Designing a nanobody against a bacterial PaaI family thioesterase

Target, a bacterial PaaI family thioesterase: MSLIPDSELSGYAKLIGYRLMRWEPDFAEIVLDLGPEHHNRGHVAHGGVLATLIDTACGFAGCWAPPGESRAAVTLSMTTQFLAPAKSGRLIATGRRVGGGRGVFFATAEIRDADGAVVARGEGVFRYRDSSNRP

Starting nanobody, numbered sequentially along its chain: QVQLVESGGRLVQTGGSLRLSCAASGDISSVFYIGWFRQAPGKEREFVAAIRTIDDKPYYADSVAGRFTISRDNAKNTVALQMNSLKPEDTAIYYCAAERILSFSSRKLYWGQGTQVTVSS

Backbone model:
């Protein structure tokens, strides 16, 4: 079951159609059911869609916080390696926070198809928006 | 939009019990956490307890764990805080709060008006 109801998704999340399925300390799972709107001219998932899943999985992984703590972040940089085509079905992106401190975190993510094949990998650097120290 | 209205704050003796209620209106099903913060005179507002709305998983600050219980009523439009074994240091204005998570970069936080709890010795 998706953790964020469709009514609360940002316009971009709705446009792409990804959903947050798991969210735990240092970890996030994002899913996307591929449709024709995600395809490039070669009829496989557009690289931009895969990059979106890498960014989102990384970002959520570093932004889990218990209630009473608030963590949000912006992307500073990211890389994506496109390893295999994906045509249809569900993509599962898993993100993990692998390092960082109070201001910046590092995360990695991997996208697999429903058969478990790795479609893409990536990593990113993110800056926290620490509301406790900002007006 | 989400509106939150607290009730139940009053004067109680040390060792006593009190139940706070928060009536939520608007799109309450859209929030990720709903719960309670408190602010004692001269101190910063601090977390007390919250429920994650998708599965009702409760969270408690260490200072209240084992003494306070958070729950959602059968109507699903109210959140209650049962406070047992009250101490003078629990004296504070208690605020209902809700947090909506829009993305990893965007959050919204809503507050009620607060209800005063005073624990006398």

Every structure and outcome below reflects how a computer model sees the interface, and none is a laboratory measurement.

1. What does L102G+S103Q+R107N do to the starting design? Prediction: Binding is predicted to be far weaker. In the binder's CDR3 loop, Leu102 and Ser103 only graze the target, while Arg107 hydrogen-bonds to the backbone of target Cys63 and Arg71. The variant cannot be placed reliably, perhaps because asparagine lacks arginine's reach, though any of the three changes could contribute. The starting design remains the template, the best design so far, on which the next round builds.

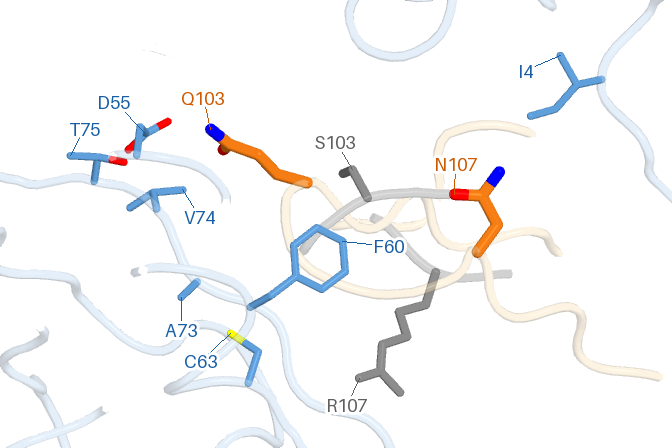
R107N and S103Q near target Cys63, Phe60 and Ala73, with old side chains in gray, new ones in orange and target residues in blue. Throughout, dashed lines are the polar contacts of just the one model drawn; the text goes by what most predictions agree on, which may be fewer bonds.

2. How does R100Q+S103A fare? Prediction: The calculation favors it, and it becomes the template. Binder Arg100 forms a salt bridge with target Glu8, whereas neutral Gln100 rests against target Leu9; Ala103 makes only light contact. The binder shifts, so its Arg52 gains a hydrogen bond to the backbone of target Trp23 and a salt bridge to Glu24, and its Phe32 meets target Leu20. Binder Asp27 also escapes the like charge of target Glu8. The benefit may come from this repositioning as a whole.

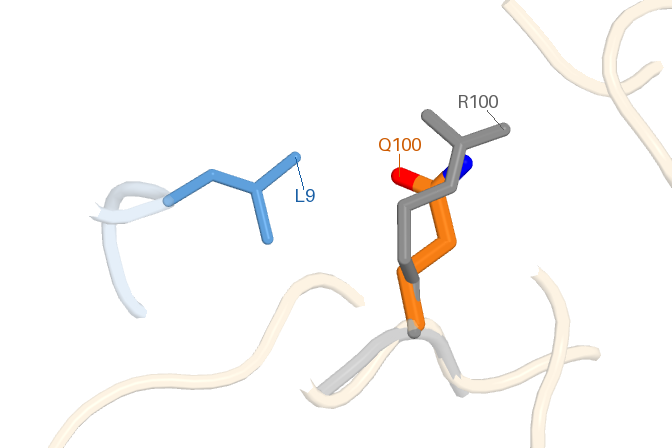
R100Q beside target Leu9, with the old binder laid onto the new pose.

3. What happens with F32N+F104P+R107Q? Prediction: Predicted affinity falls sharply, and the template stays. Binder Phe32, in CDR1, lies against target Leu20 and Trp23. Binder Phe104 covers a target patch around Phe60, and binder Arg107 leans on target Trp23 and Ser70. With both aromatic rings gone, no convincing complex emerges, plausibly because too much hydrophobic surface is lost.

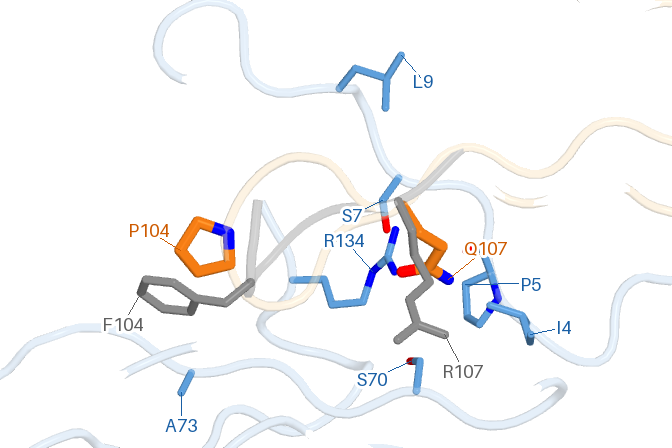
F104P and R107Q, laid onto the earlier pose, near target Ile4, Leu9 and Ser70.

4. And with I54T+F104P+R107Q? Prediction: This set is predicted to improve binding, and all three changes carry forward. In CDR2, Thr54 keeps isoleucine's contact with target Met21 and adds a hydrogen bond to its backbone, as suits a small polar residue. Binder Pro104 covers less than phenylalanine but still meets target Gly59, Phe60 and Cys63, while binder Gln107 moves to target Ile4. Since both CDR3 changes also appear in round 3, the difference points to keeping Phe32, gaining Thr54, or both.

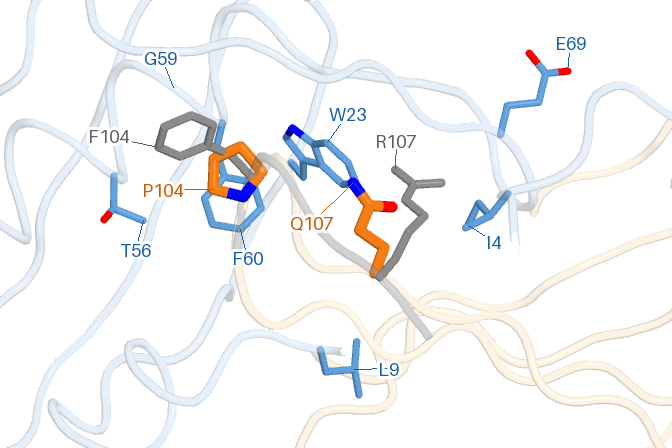
F104P and R107Q with target Ile4, Trp23, Gly59 and Phe60.

5. What is the effect of D27S+Y59F+I101V? Prediction: It is strongly disfavored by the calculation and is dropped. In the template, binder Asp27 pairs with target Lys14, binder Tyr59 touches target Pro67, and binder Ile101 nestles among target Leu20, Trp23 and Phe60. The changes remove a charge, a hydroxyl and a carbon, respectively. The variant has no dependable placement, so which loss matters is unclear.

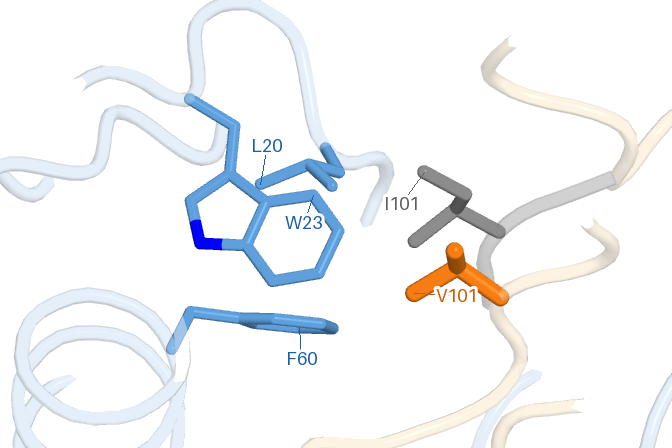
I101V among target Leu20, Trp23 and Phe60.

6. Where does Q100E+Q107R+K108L lead? Prediction: Predicted binding is weaker, so the template holds. Binder Glu100 and Leu108 both keep contact with target Leu9, but leucine cannot reproduce lysine's salt bridge to target Asp6. Binder Arg107 leaves target Ile4 for Trp23, Ser70 and the Glu69 backbone, and binder Glu99 loses Ile4 too. New polar contacts elsewhere apparently do not repay these losses near the target's N-terminus.

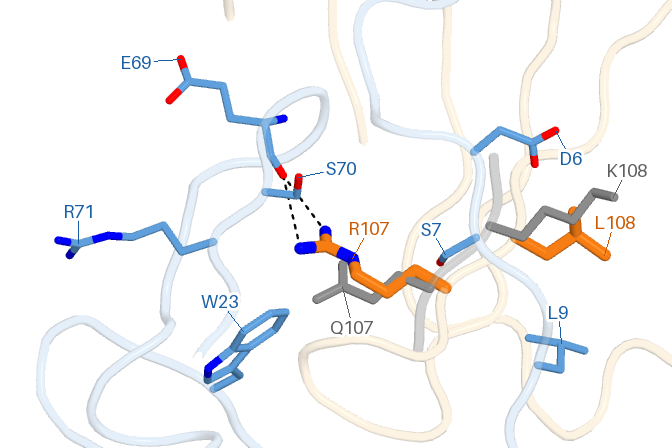
Q107R and K108L with target Asp6, Leu9, Trp23 and Glu69.

7. How does the interface respond to A50N+S106A? Prediction: The pair is predicted to impair binding greatly and is set aside. The binder's small Ala50 sits against target Pro67, which the larger, polar asparagine hardly contacts. Binder Ser106 hydrogen-bonds to the backbone of target Ser10, and alanine, lacking a hydroxyl, loses that bond. Binder Tyr33 and Arg52 also give up contacts, suggesting that the disturbance spreads.

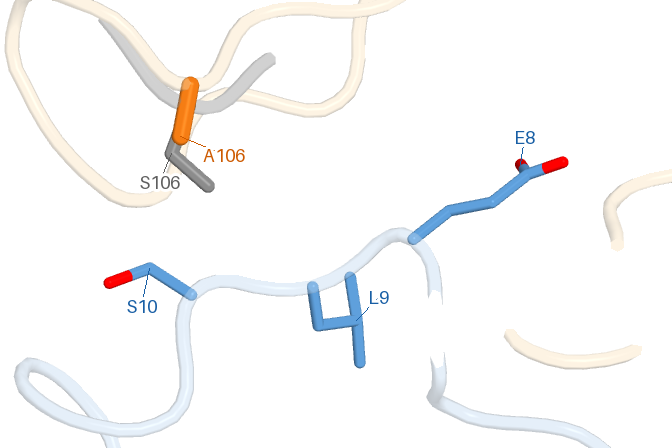
S106A beside target Glu8, Leu9 and Ser10.

8. What about Y59H+A103V? Prediction: Computed affinity drops steeply, leaving the template unchanged. Binder Tyr59 rests on target Pro67, and binder Ala103 just brushes target Tyr18 and Phe60. Histidine offers a smaller, more polar ring, and branched valine may crowd its neighbors, but the modelled complex is too uncertain to confirm either idea.

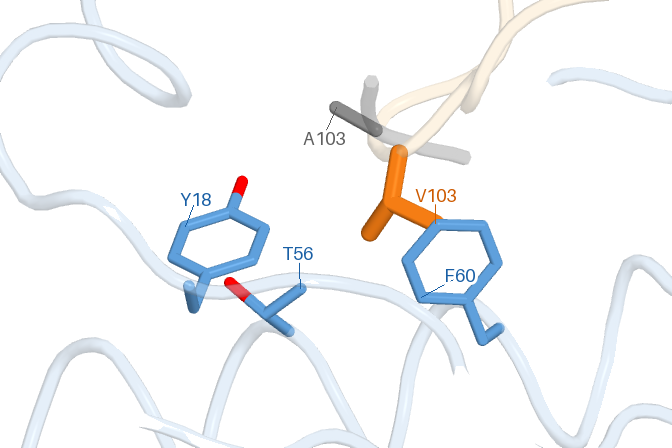
A103V, laid onto the earlier pose, near target Tyr18, Thr56 and Phe60.

9. What follows from D27L+Y59P? Prediction: The calculation heavily disfavors the pair, and neither change is kept. Leucine at binder position 27 cannot form aspartate's salt bridge with target Lys14. Proline at binder position 59 removes the aromatic ring beside target Pro67 and may distort the local backbone. Either could explain why no clear binding arrangement is found.

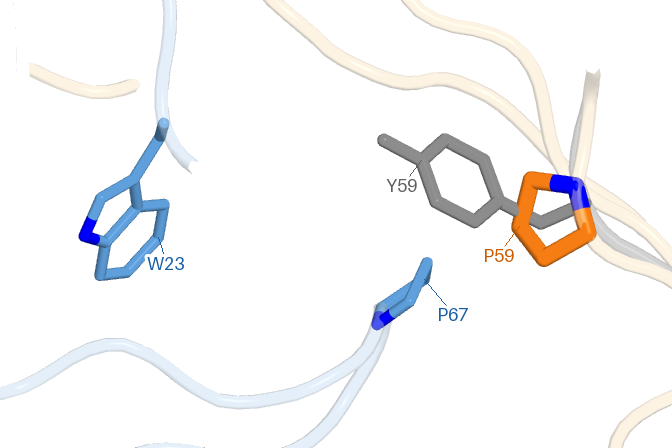
Y59P, laid onto the earlier pose, near target Trp23 and Pro67.

10. How does R52Y+S105T compare with the template? Prediction: Its predicted binding is much weaker, and it is discarded. Binder Arg52 engages both the backbone of target Trp23 and the charge of Glu24, a double role that neutral tyrosine cannot fill. Binder Ser105 bonds to the backbone of target Ala73, and threonine retains a hydroxyl. That makes the arginine the likelier loss, although the variant yields no trustworthy structure to check.

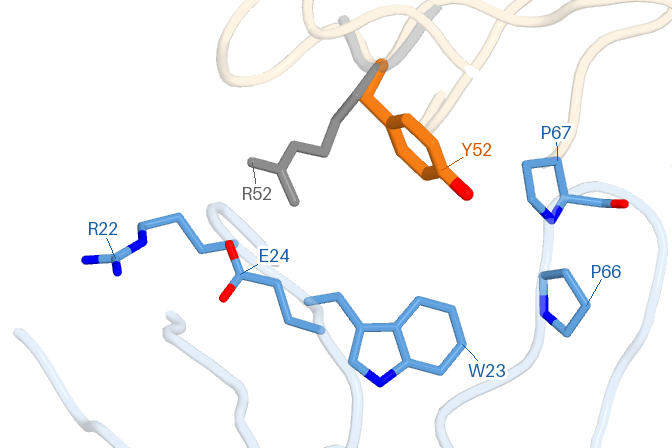
R52Y, laid onto the earlier pose, near target Arg22, Trp23 and Glu24.

11. What does S105Y+S106L bring? Prediction: A large fall in predicted affinity, so both serines stay. These CDR3 residues hydrogen-bond to the target backbone, at Ala73 and Ser10 respectively. Serine can approach a main chain closely, whereas tyrosine and leucine may be too bulky to do so. The model cannot settle on a position for this binder.

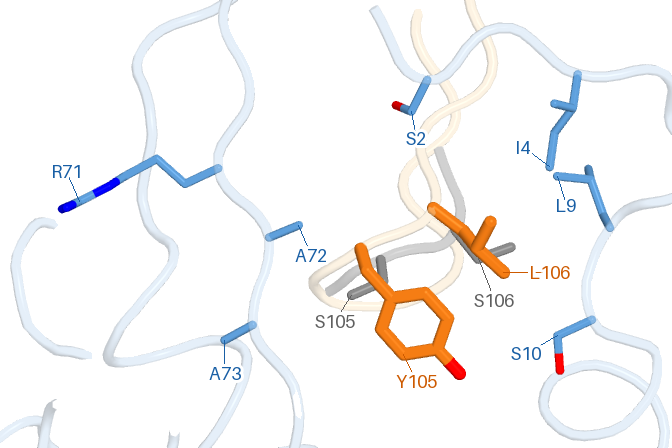
S106L and S105Y with target Leu9, Ser10, Ala72 and Ala73.

12. What comes of L102F+Q107V? Prediction: It is expected to impair binding severely and is not adopted. Binder Leu102 touches target Leu9 and Lys14, and its backbone bonds to target Tyr18; phenylalanine keeps only Leu9. The binder's shorter Val107 loses target Ile4. The salt bridge from binder Asp27 to target Lys14 also disappears, so the new shapes seem to unseat their surroundings.

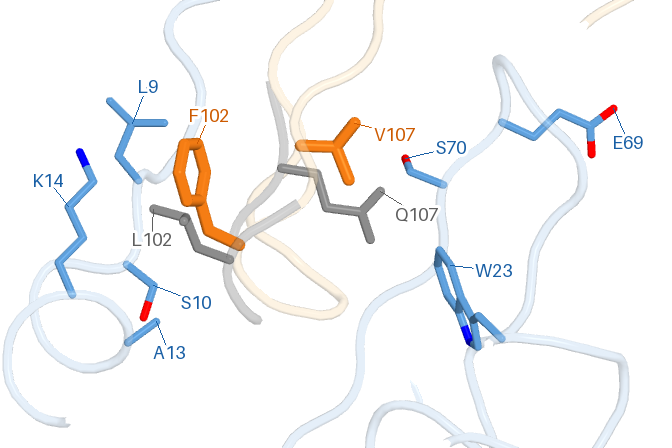
L102F and Q107V with target Leu9, Lys14 and Trp23.

13. How is A50M+A103V judged? Prediction: It is strongly disfavored, and the template stands. Both changes enlarge a binder alanine, one facing target Pro67 and the other near target Tyr18 and Phe60, and no credible complex results. Together with rounds 7 and 8, this suggests limited room at these sites, though neither is changed alone.

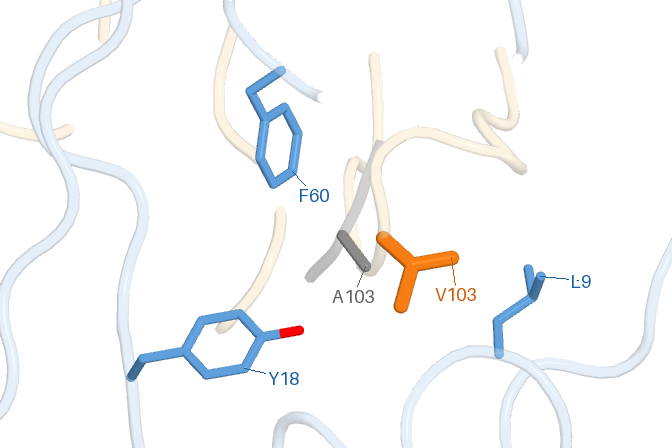
A103V near target Leu9, Tyr18 and Phe60.

14. What if the changes are S106G+L109N? Prediction: Modelled binding weakens greatly, so neither carries forward. Glycine removes the hydroxyl facing the backbone of target Ser10 and makes CDR3 more flexible. Asparagine puts a polar amide where binder Leu109 meets the hydrophobic target residues Leu3 and Ile4. Both are plausible costs, but the variant's placement is unresolved.

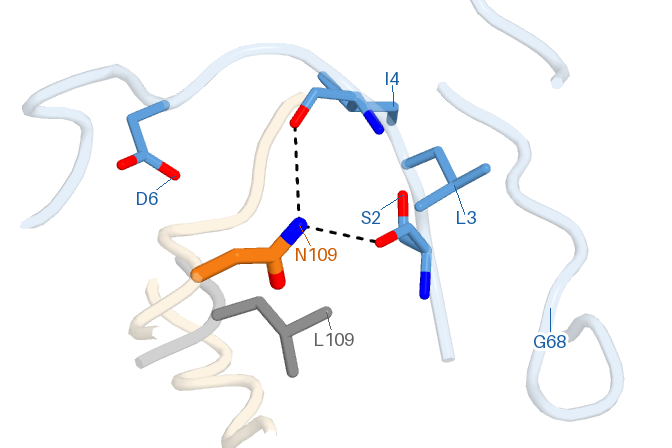
L109N near target Leu3, Ile4 and Gly68.

15. What results from I101M+S106L? Prediction: Predicted affinity falls a long way, and the template is retained. Binder Met101 reaches the same target residues as isoleucine: Leu20, Trp23 and Phe60. Binder Leu106 loses the hydrogen bond to target Ser10, while contacts with target Leu3, Ile4 and Leu9 are lost elsewhere. This casts suspicion on the change at 106, without clearing methionine.

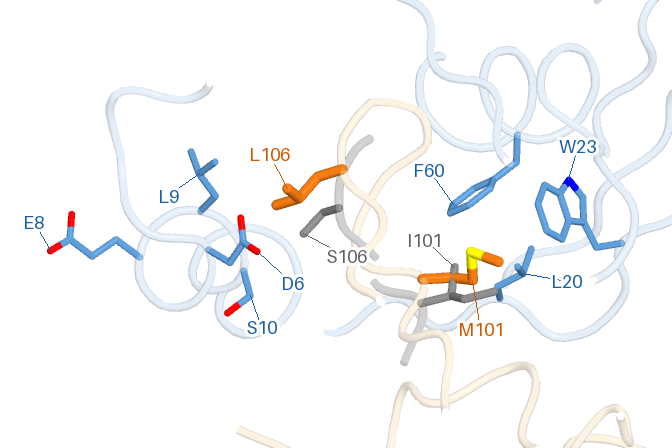
I101M and S106L with target Ser10, Leu20, Trp23 and Phe60.

16. How does F32V+Y33M turn out? Prediction: The calculation disfavors it by a wide margin, and it is dropped. Binder Phe32 spans the target strand from Leu20 to Trp23, and binder Tyr33 lies against target Trp23 and Pro67. Short valine and flexible methionine probably cannot replace these broad, flat surfaces, and no well-defined complex is obtained.

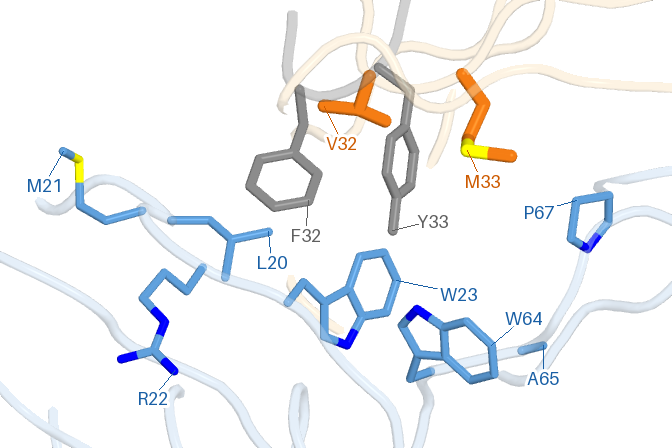
F32V and Y33M with target Leu20, Met21, Arg22, Trp23 and Pro67.

17. What does Y33W+E99Q do? Prediction: Predicted binding is stronger, and this becomes the template. Binder Trp33 keeps an aromatic face on target Pro67 but gives up Trp23. Binder Gln99 retains target Ile4 and the bond to the Gly68 backbone, and adds one to the Glu69 backbone. An amide can donate hydrogen bonds and brings no negative charge near that glutamate, which may help, though the two changes are not separated. Elsewhere, binder Lys57 gains a salt bridge to target Glu24, while binder Ser105 loses its bond to target Ala73 and binder Arg52 nears the like charge of target Arg22.

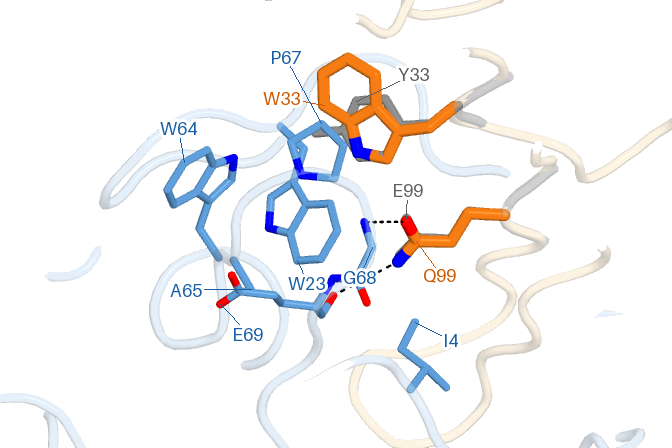
E99Q and Y33W with target Ile4, Pro67, Gly68 and Glu69.

18. What is the effect of R52K+L102P? Prediction: It is predicted to impair binding greatly, and the template is kept. Lysine preserves the charge of binder Arg52 but lacks the forked tip that may let arginine engage target Trp23 and Glu24 together. Proline replaces the leucine that meets target Leu9 and Lys14, and constrains a backbone that bonds to target Tyr18. Without a reliable complex, these explanations remain tentative.

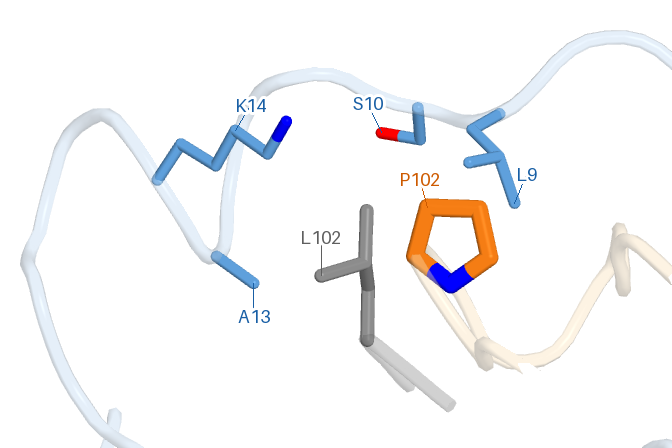
L102P, laid onto the earlier pose, near target Leu9, Ala13 and Lys14.

The best design overall comes from round 17. It carries Y33W+I54T+E99Q+R100Q+S103A+F104P+R107Q, has a confidently modelled interface, and is predicted to bind far better than the start.

Final nanobody: QVQLVESGGRLVQTGGSLRLSCAASGDISSVFWIGWFRQAPGKEREFVAAIRTTDDKPYYADSVAGRFTISRDNAKNTVALQMNSLKPEDTAIYYCAAQQILAPSSQKLYWGQGTQVTVSS

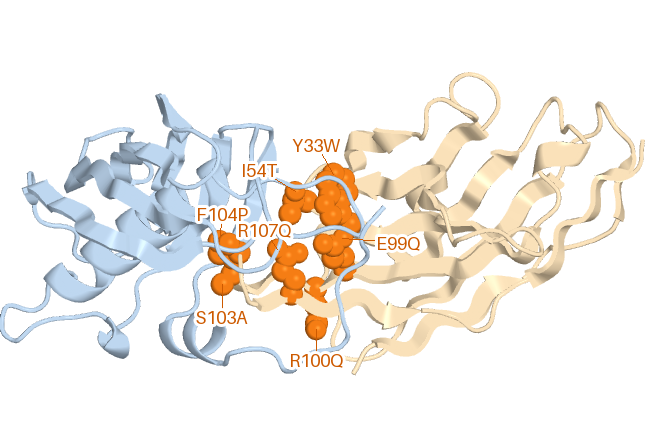
The whole final complex, with the target in pale blue, the binder in pale orange and side chains that differ from the start as orange spheres.

What does this target want from a binder? The predictions favor a hydrophobic center, with aromatic Phe32 along the target's Leu20 to Trp23 strand, and aromatic Trp33 and Phe47 with small Ala50 around target Pro67. In CDR3, they favor aliphatic Ile101 among target Leu20, Trp23 and Phe60, Leu102 against target Leu9, compact Pro104 beside target Phe60, and Leu109 on target Leu3.

Around that center, they favor neutral polar binder residues that bond to the target backbone: Thr54, Gln99 and Ser106. Binder Gln100 and Gln107 lie against target Leu9 and Ile4. Charged residues suit sites with a partner, namely binder Asp27 with target Lys14, binder Arg52 and Lys57 with target Glu24, and binder Lys108 with target Asp6.

The calculation disfavors binder variants that remove the ring at 32, enlarge Ala50 or Ala103, replace Tyr59, Ile101, Leu102 or Ser106, or give up those salt bridges. Because every round combines changes, each of these preferences is an inference about its position.